Side-chain recognition between a minibinder and a dynein light chain

The target, a flagellar outer arm-like dynein 8 kDa light chain from Megalobrama amblycephala: MAYTAGCLILTVLFGTGAYGSTSVMLRTAFDIHQSDMSDEMQHEALQVTLLAVNMYKEDNDIARYIKMQYERRHWGTWACIIGSSGYCVSPKAYSYIDFSVGDKKITLFRSS

The starting binder, an 84-residue helical protein: MSKKLSSEERNRRNIEEFQAGLTQIALMMQAGADKDVLLKLLEEKLKEVRKILKQLDPDEKKDRKEFENFAEDYKDVINHLRRQ

Co-folded model of the target and the binder:
Amino acid sequence: MAYTAGCLILTVLFGTGAYGSTSVMLRTAFDIHQSDMSDEMQHEALQVTLLAVNMYKEDNDIARYIKMQYERRHWGTWACIIGSSGYCVSPKAYSYIDFSVGDKKITLFRSS
Amino acid sequence: MSKKLSSEERNRRNIEEFQAGLTQIALMMQAGADKDVLLKLLEEKLKEVRKILKQLDPDEKKDRKEFENFAEDYKDVINHLRRQ
Repeated sequence: MAYTAGCLILTVLFGTGAYGSTSVMLRTAFDIHQSDMSDEMQHEALQVTLLAVNMYKEDNDIARYIKMQYERRHWGTWACIIGSSGYCVSPKAYSYIDFSVGDKKITLFRSS
Repeated sequence: MSKKLSSEERNRRNIEEFQAGLTQIALMMQAGADKDVLLKLLEEKLKEVRKILKQLDPDEKKDRKEFENFAEDYKDVINHLRRQ
């Protein structure tokens, strides 16, 4: 089945058309695996990540950017993990998301 | 009361525009857009958000924080592109 995770982002991306002749479709697939965030926060995570993966090549830089953006915008201390290593975390309520953007598997959560 | 409602509508529309602008920039970067084209658009958006910040009513603290976050977002991308 075709993933439709890009549908919400695609709608927002085409609403501005500021570059004019560009007909770039969203080429980055995304999927939200598990989250207790509000819909608004989930969409924010996808938007911040889309920007991060286009600004940085290395996972550490991508994760740092996402963490810093969430700490600027939201209360508390945040953590961002990219990859499939084993880990165990105790996120604060309503502040956890596990998702993928392209080939990046990402966990973002508020630790305090 | 009427002035507050009009201001809230304008701020909400502006917030949506700045969000869409960042998404557009990300798409253009993904498509390989020229750095100078990206910088010109980003610098225009940064100027717009700074103008809004100067004109915001002092009691619009939530909206001020939102626009401050956008200013930082656009500055982040500008600084990133200039370092390349």

The site combines helical and strand residues of the target. The binder's first helix lies against target L13, L50, L51, N54 and M55, while its third helix meets target M55, Y65, R72 and R73. All structures, and all judgments of whether binding rises, falls or holds, are computed rather than measured. Each step alters the incumbent, the best design so far, and every change is to a binder residue.

The first step is Q19->L + Q30->R + H80->L. Binder Q19 grazes target Q47, Q30 rests against target N54, and H80 lies on target M55 and hydrogen-bonds to its backbone. The predicted interface is far worse than the incumbent's. No reliable bound arrangement emerges, so the changes cannot be separated, although leucine could not make the histidine's hydrogen bond.

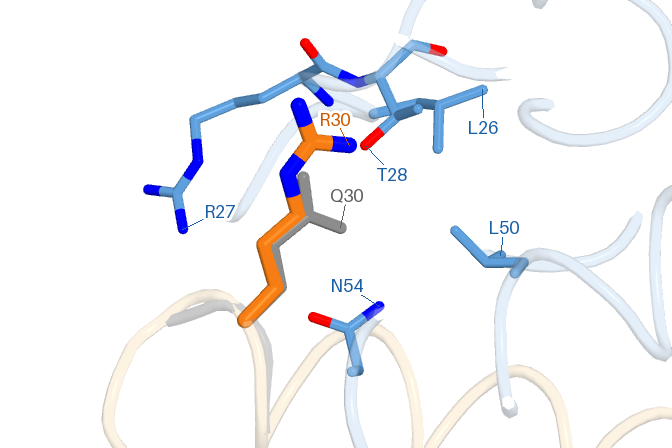
Q30->R overlaid on the earlier pose near target T28, L50 and N54, with the old side chain gray, the new one orange and target residues blue. Here and below, any dashes link polar atoms that lie close in one sampled model; the text follows the consensus of the predictions, so the two can differ.

Next comes A20->S + D73->K + H80->A. Binder A20 has no regular partner, D73 forms salt bridges with target R72 and R73, and H80 holds target M55. This variant is expected to attach far less firmly, and its placement is again uncertain. Lysine facing two arginines is a plausible cause, but the loss of histidine may also matter.

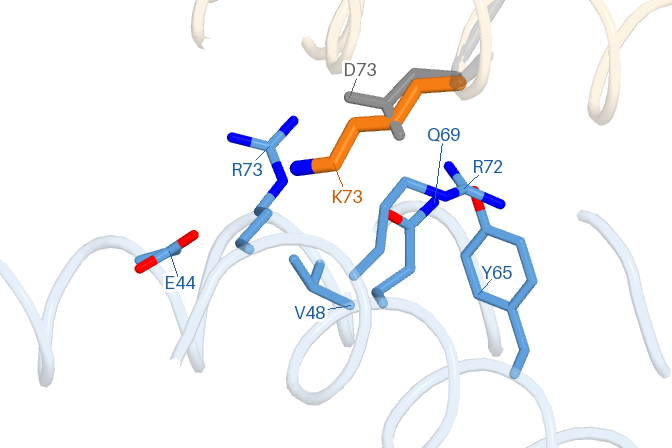
D73->K overlaid on the earlier pose near target R72 and R73.

N69->D alters a residue that only brushes target R72 and R73. The change strengthens predicted binding and is carried forward. Aspartate still touches both only lightly, but its negative charge probably suits this positive patch. Nearby, binder K65 gains a hydrogen bond to the backbone of target R72, and in the first helix binder L27 moves from target L13 to L26.

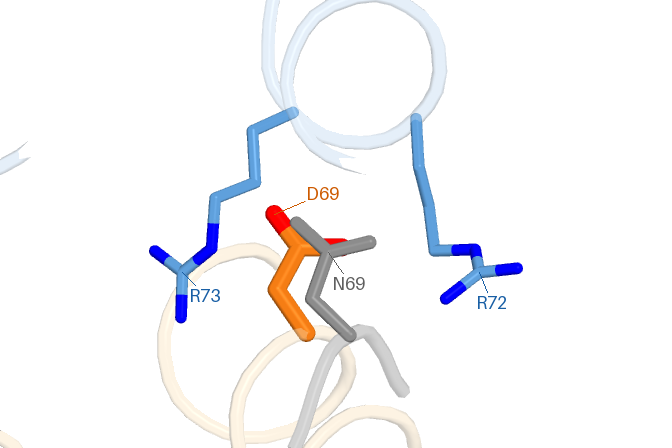
N69->D beside target R72 and R73.

H80->Y replaces a histidine that now rests on target M55 and Y56 and hydrogen-bonds to the M55 backbone. In the calculation this looks like a large downgrade. Tyrosine keeps contact with M55 but loses Y56 and the hydrogen bond, and binder M29 also leaves target M55. The larger ring, lacking histidine's nitrogens, apparently fits this spot poorly.

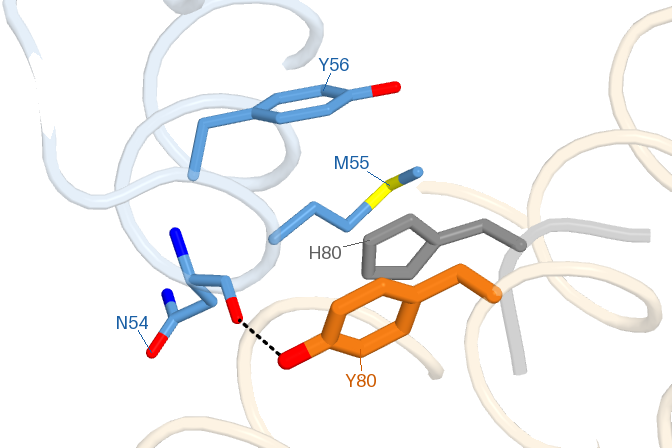
H80->Y beside target N54, M55 and Y56.

The following step is E66->Q + F70->L + D76->P. Binder E66 sits near the like-charged target E40, F70 has no lasting target contact, and D76 pairs with target R72. Recognition is predicted to continue essentially unaltered, so the incumbent stays. Neither Q66 nor L70 engages the target, and P76 skims target M55, Y65 and Q69. Relief of repulsion may offset the lost salt bridge, or neither may count for much.

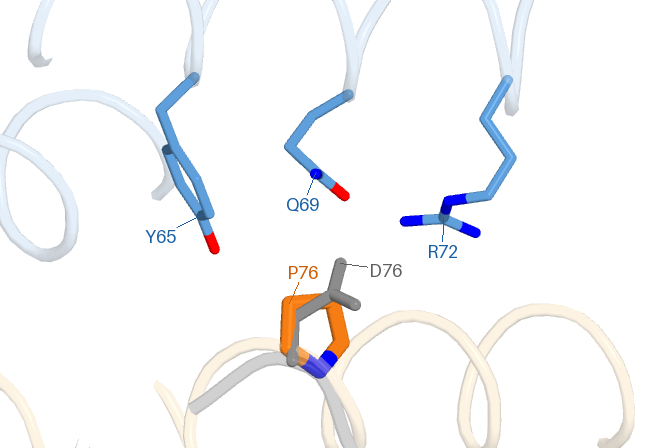
D76->P near target Y65, Q69 and R72.

Q19->R + K62->E changes a glutamine that grazes target Q47 and a lysine with no steady partner. The computed outcome is a gain in binding, and both changes are kept. Binder R19 lies along target H43, E44 and Q47 and hydrogen-bonds to Q47, while E62 stays clear of the target. The arginine's reach makes it the likelier contributor, despite the nearby positive charge of target R73. Binder D76 loses its salt bridge to target R72.

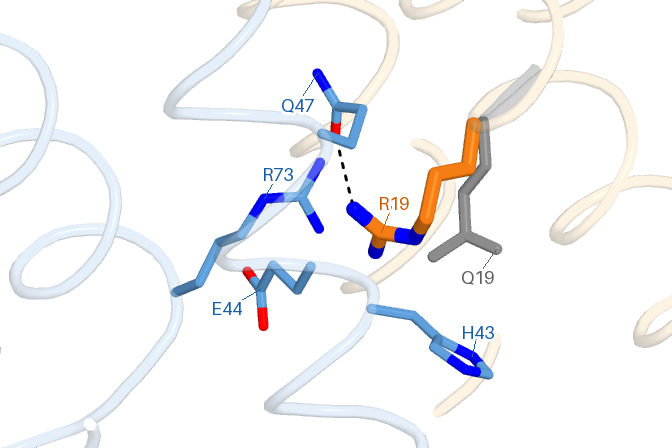
Q19->R among target H43, E44, Q47 and R73.

D69->N restores the original residue where the aspartate now has a salt bridge and a backbone hydrogen bond to target R72 and leans on target R73. The modelled interface is far worse than the incumbent's. Asparagine retains the hydrogen bond and the R73 contact but cannot form the salt bridge. Because the two side chains are nearly the same size, the comparison points to charge as the useful property.

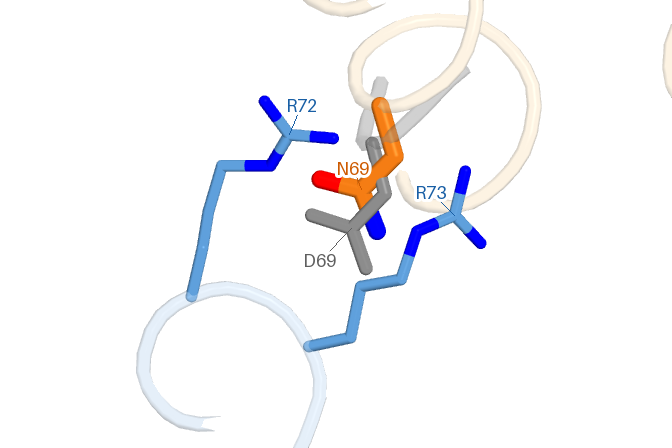
D69->N beside target R72 and R73.

In Q24->M + M29->Y + D69->Q, the outgoing Q24 touches target L10, M29 lies on target N54 and M55, and D69 pairs with target R72. The binder is predicted to attach much less firmly, and it finds no dependable position on the target. Losing the charge at binder position 69 could suffice, which leaves the other two changes unjudged.

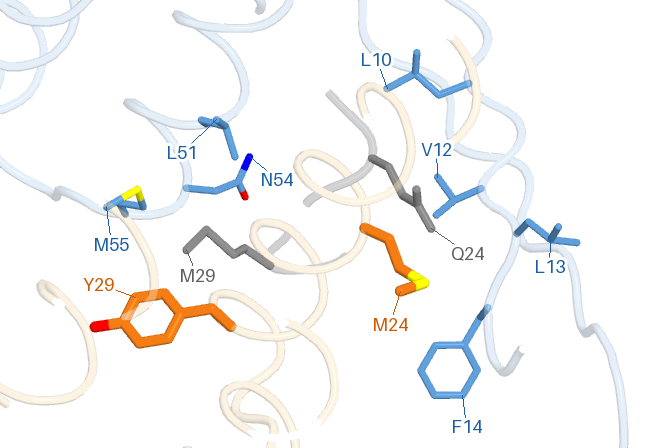
M29->Y and Q24->M near target L10, V12, N54 and M55.

R19->S shortens the side chain that spans target H43, E44 and Q47. The change greatly weakens predicted binding. Serine still hydrogen-bonds to Q47, and binder D76 regains its salt bridge to target R72, but the packing along the target helix is gone. A hydrogen bond to Q47 seems insufficient without arginine's length or charge.

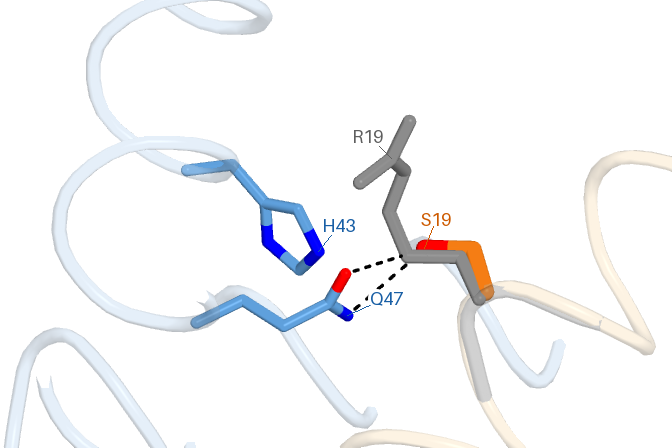
R19->S near target H43 and Q47, with the old binder overlaid on the new pose.

H80->Y is now made in the incumbent that carries R19 and E62, where the histidine has the same contacts with target M55 and Y56. Computationally it looks like a plain downgrade, milder than before. The backbone hydrogen bond, the Y56 contact and the packing of binder M29 on target M55 again disappear, suggesting the same local misfit.

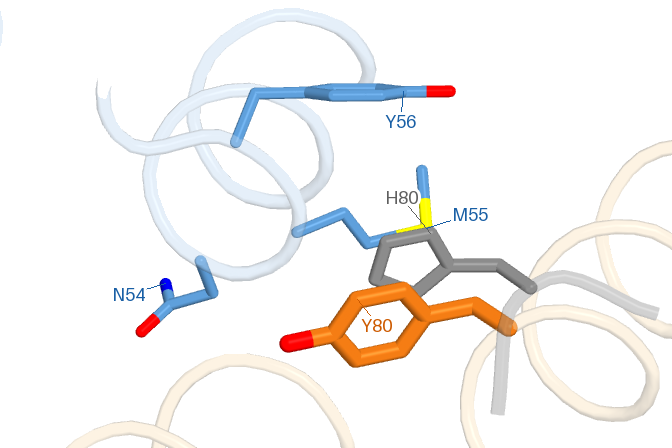
H80->Y next to target N54, M55 and Y56.

R19->S + H80->Y combines changes at the residue covering target H43, E44 and Q47 and the one holding target M55 and Y56. Recognition is expected to deteriorate sharply. Each new residue keeps the reduced contacts it had alone, and binder Q24 and L27 additionally lose target L10 and R27, respectively. Neither change appears to compensate for the other.

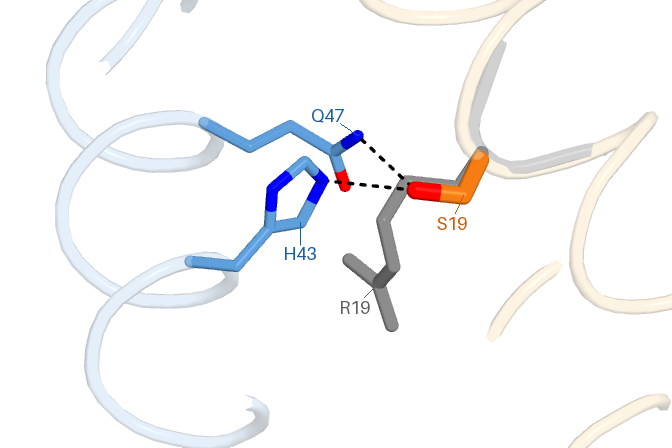
R19->S by target H43 and Q47, with the old binder superimposed on the new pose.

R19->E + E66->A reverses the charge lying against target H43, E44 and Q47 and removes the glutamate near target E40. The predicted outcome is a large loss of binding. Binder E19 touches only target Q47, and A66 has no steady partner. Glutamate is probably unwelcome near target E40 and E44, though this pair does not isolate its effect.

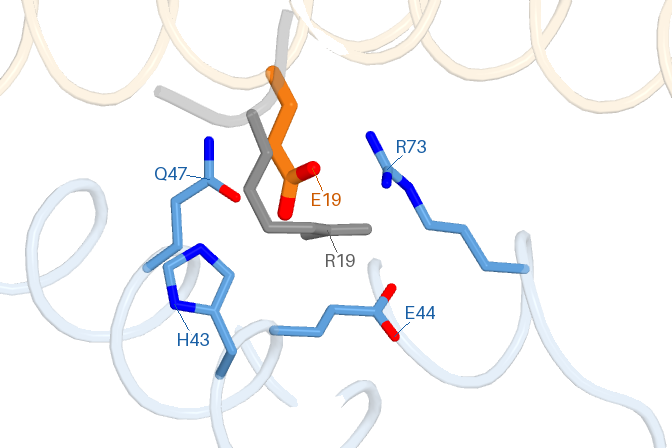
R19->E near target H43, E44, Q47 and R73.

M28->T + R83->Y involves a methionine that skims target L10 and L26 and an arginine with no stable target contact. The interface is predicted to be far worse than the incumbent's. Binder T28 brushes only target L26, and Y83 remains unengaged. Binder R19 shifts, gaining a salt bridge to target E40 but losing target E44 and its hydrogen bond to Q47. The small local differences do not explain so large a drop.

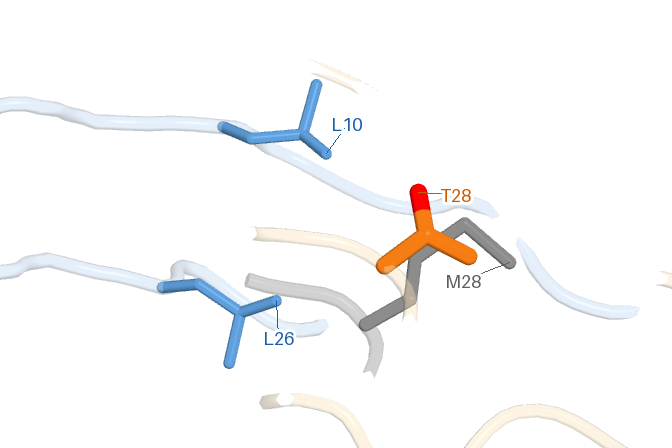
M28->T beside target L10 and L26.

E16->Y + A20->D + T23->I alters two residues without regular partners and a threonine in light contact with target Q47 and L50. The binder is expected to attach more firmly, and this becomes the incumbent. Binder Y16 rests on target H43, D20 grazes it, and I23 fits against target L46, Q47 and L50. Binder R19 also gains a salt bridge to target E40, and D73 a hydrogen bond to target Q47. Isoleucine plausibly suits the two leucines better than polar threonine does, but the credit belongs to the three changes together.

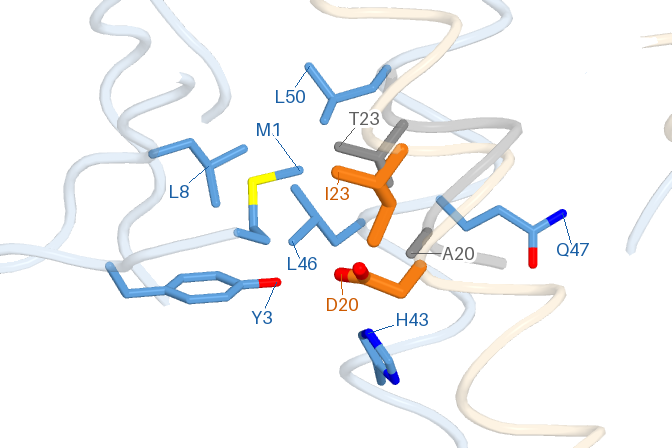
T23->I and A20->D near target H43, L46, Q47 and L50.

E66->K reverses the negative charge near target E40. The change leaves predicted binding about as it is and is not kept. Binder K66 does form a salt bridge with E40, and R19 adds one with target E44. Such ion pairs may gain little if they remain exposed to water, in keeping with the neutral step that included E66->Q.

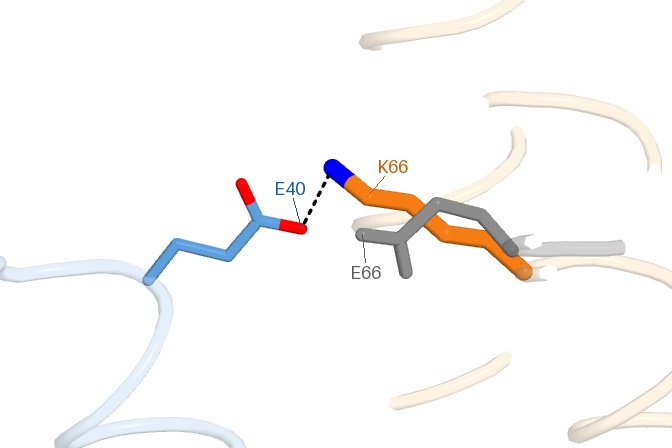
E66->K beside target E40.

In I15->R + R19->S, the isoleucine only brushes target E40, whereas the arginine pairs with E40 and covers target H43, E44 and Q47. The calculation suggests a plain downgrade. Binder R15 takes over the E40 salt bridge and S19 hydrogen-bonds to H43 and Q47, but the packing from position 19 is lost, as is that of binder Y16 on target H43. Supplying the charge from a neighboring turn apparently does not replace the arginine's broad contact.

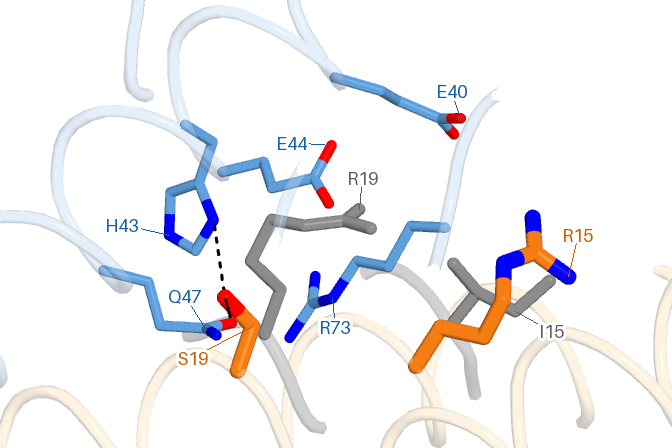
R19->S and I15->R near target E40, H43, E44 and Q47.

The best design overall carries E16->Y + Q19->R + A20->D + T23->I + K62->E + N69->D. It has a confidently modelled interface and is predicted to bind far better than the starting binder.

Its sequence: MSKKLSSEERNRRNIYEFRDGLIQIALMMQAGADKDVLLKLLEEKLKEVRKILKQLDPDEKEDRKEFEDFAEDYKDVINHLRRQ

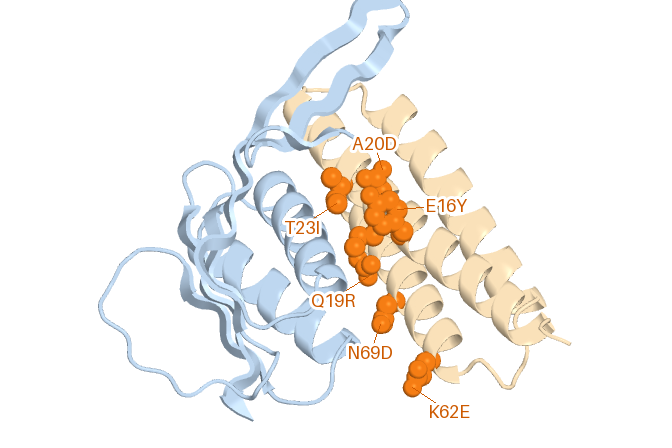
The final complex, with the target pale blue, the binder pale orange and side chains that differ from the start as orange spheres.

For this target, the predictions favor three features most clearly. Binder position 19 wants a long, positive side chain, arginine, lying across target E40, H43, E44 and Q47. Position 69 wants a negative one, aspartate, facing target R72 and R73, alongside binder D73. Position 80 prefers histidine to tyrosine against target M55, although its backbone hydrogen bond is not seen in the final model.

Between these points, the favored design sets nonpolar binder L22, I23, A26 and V77 against the patch formed by target L46, L50 and L51, with binder L27 on target L10 and L26 and binder Y16 on target H43. None of these was tested singly. The predictions argue against shortening position 19, neutralizing position 69 or placing tyrosine at 80, and, less directly, against an acid at 19 or a base at 73. They show little preference at position 66, where even a new salt bridge brings no clear computed gain.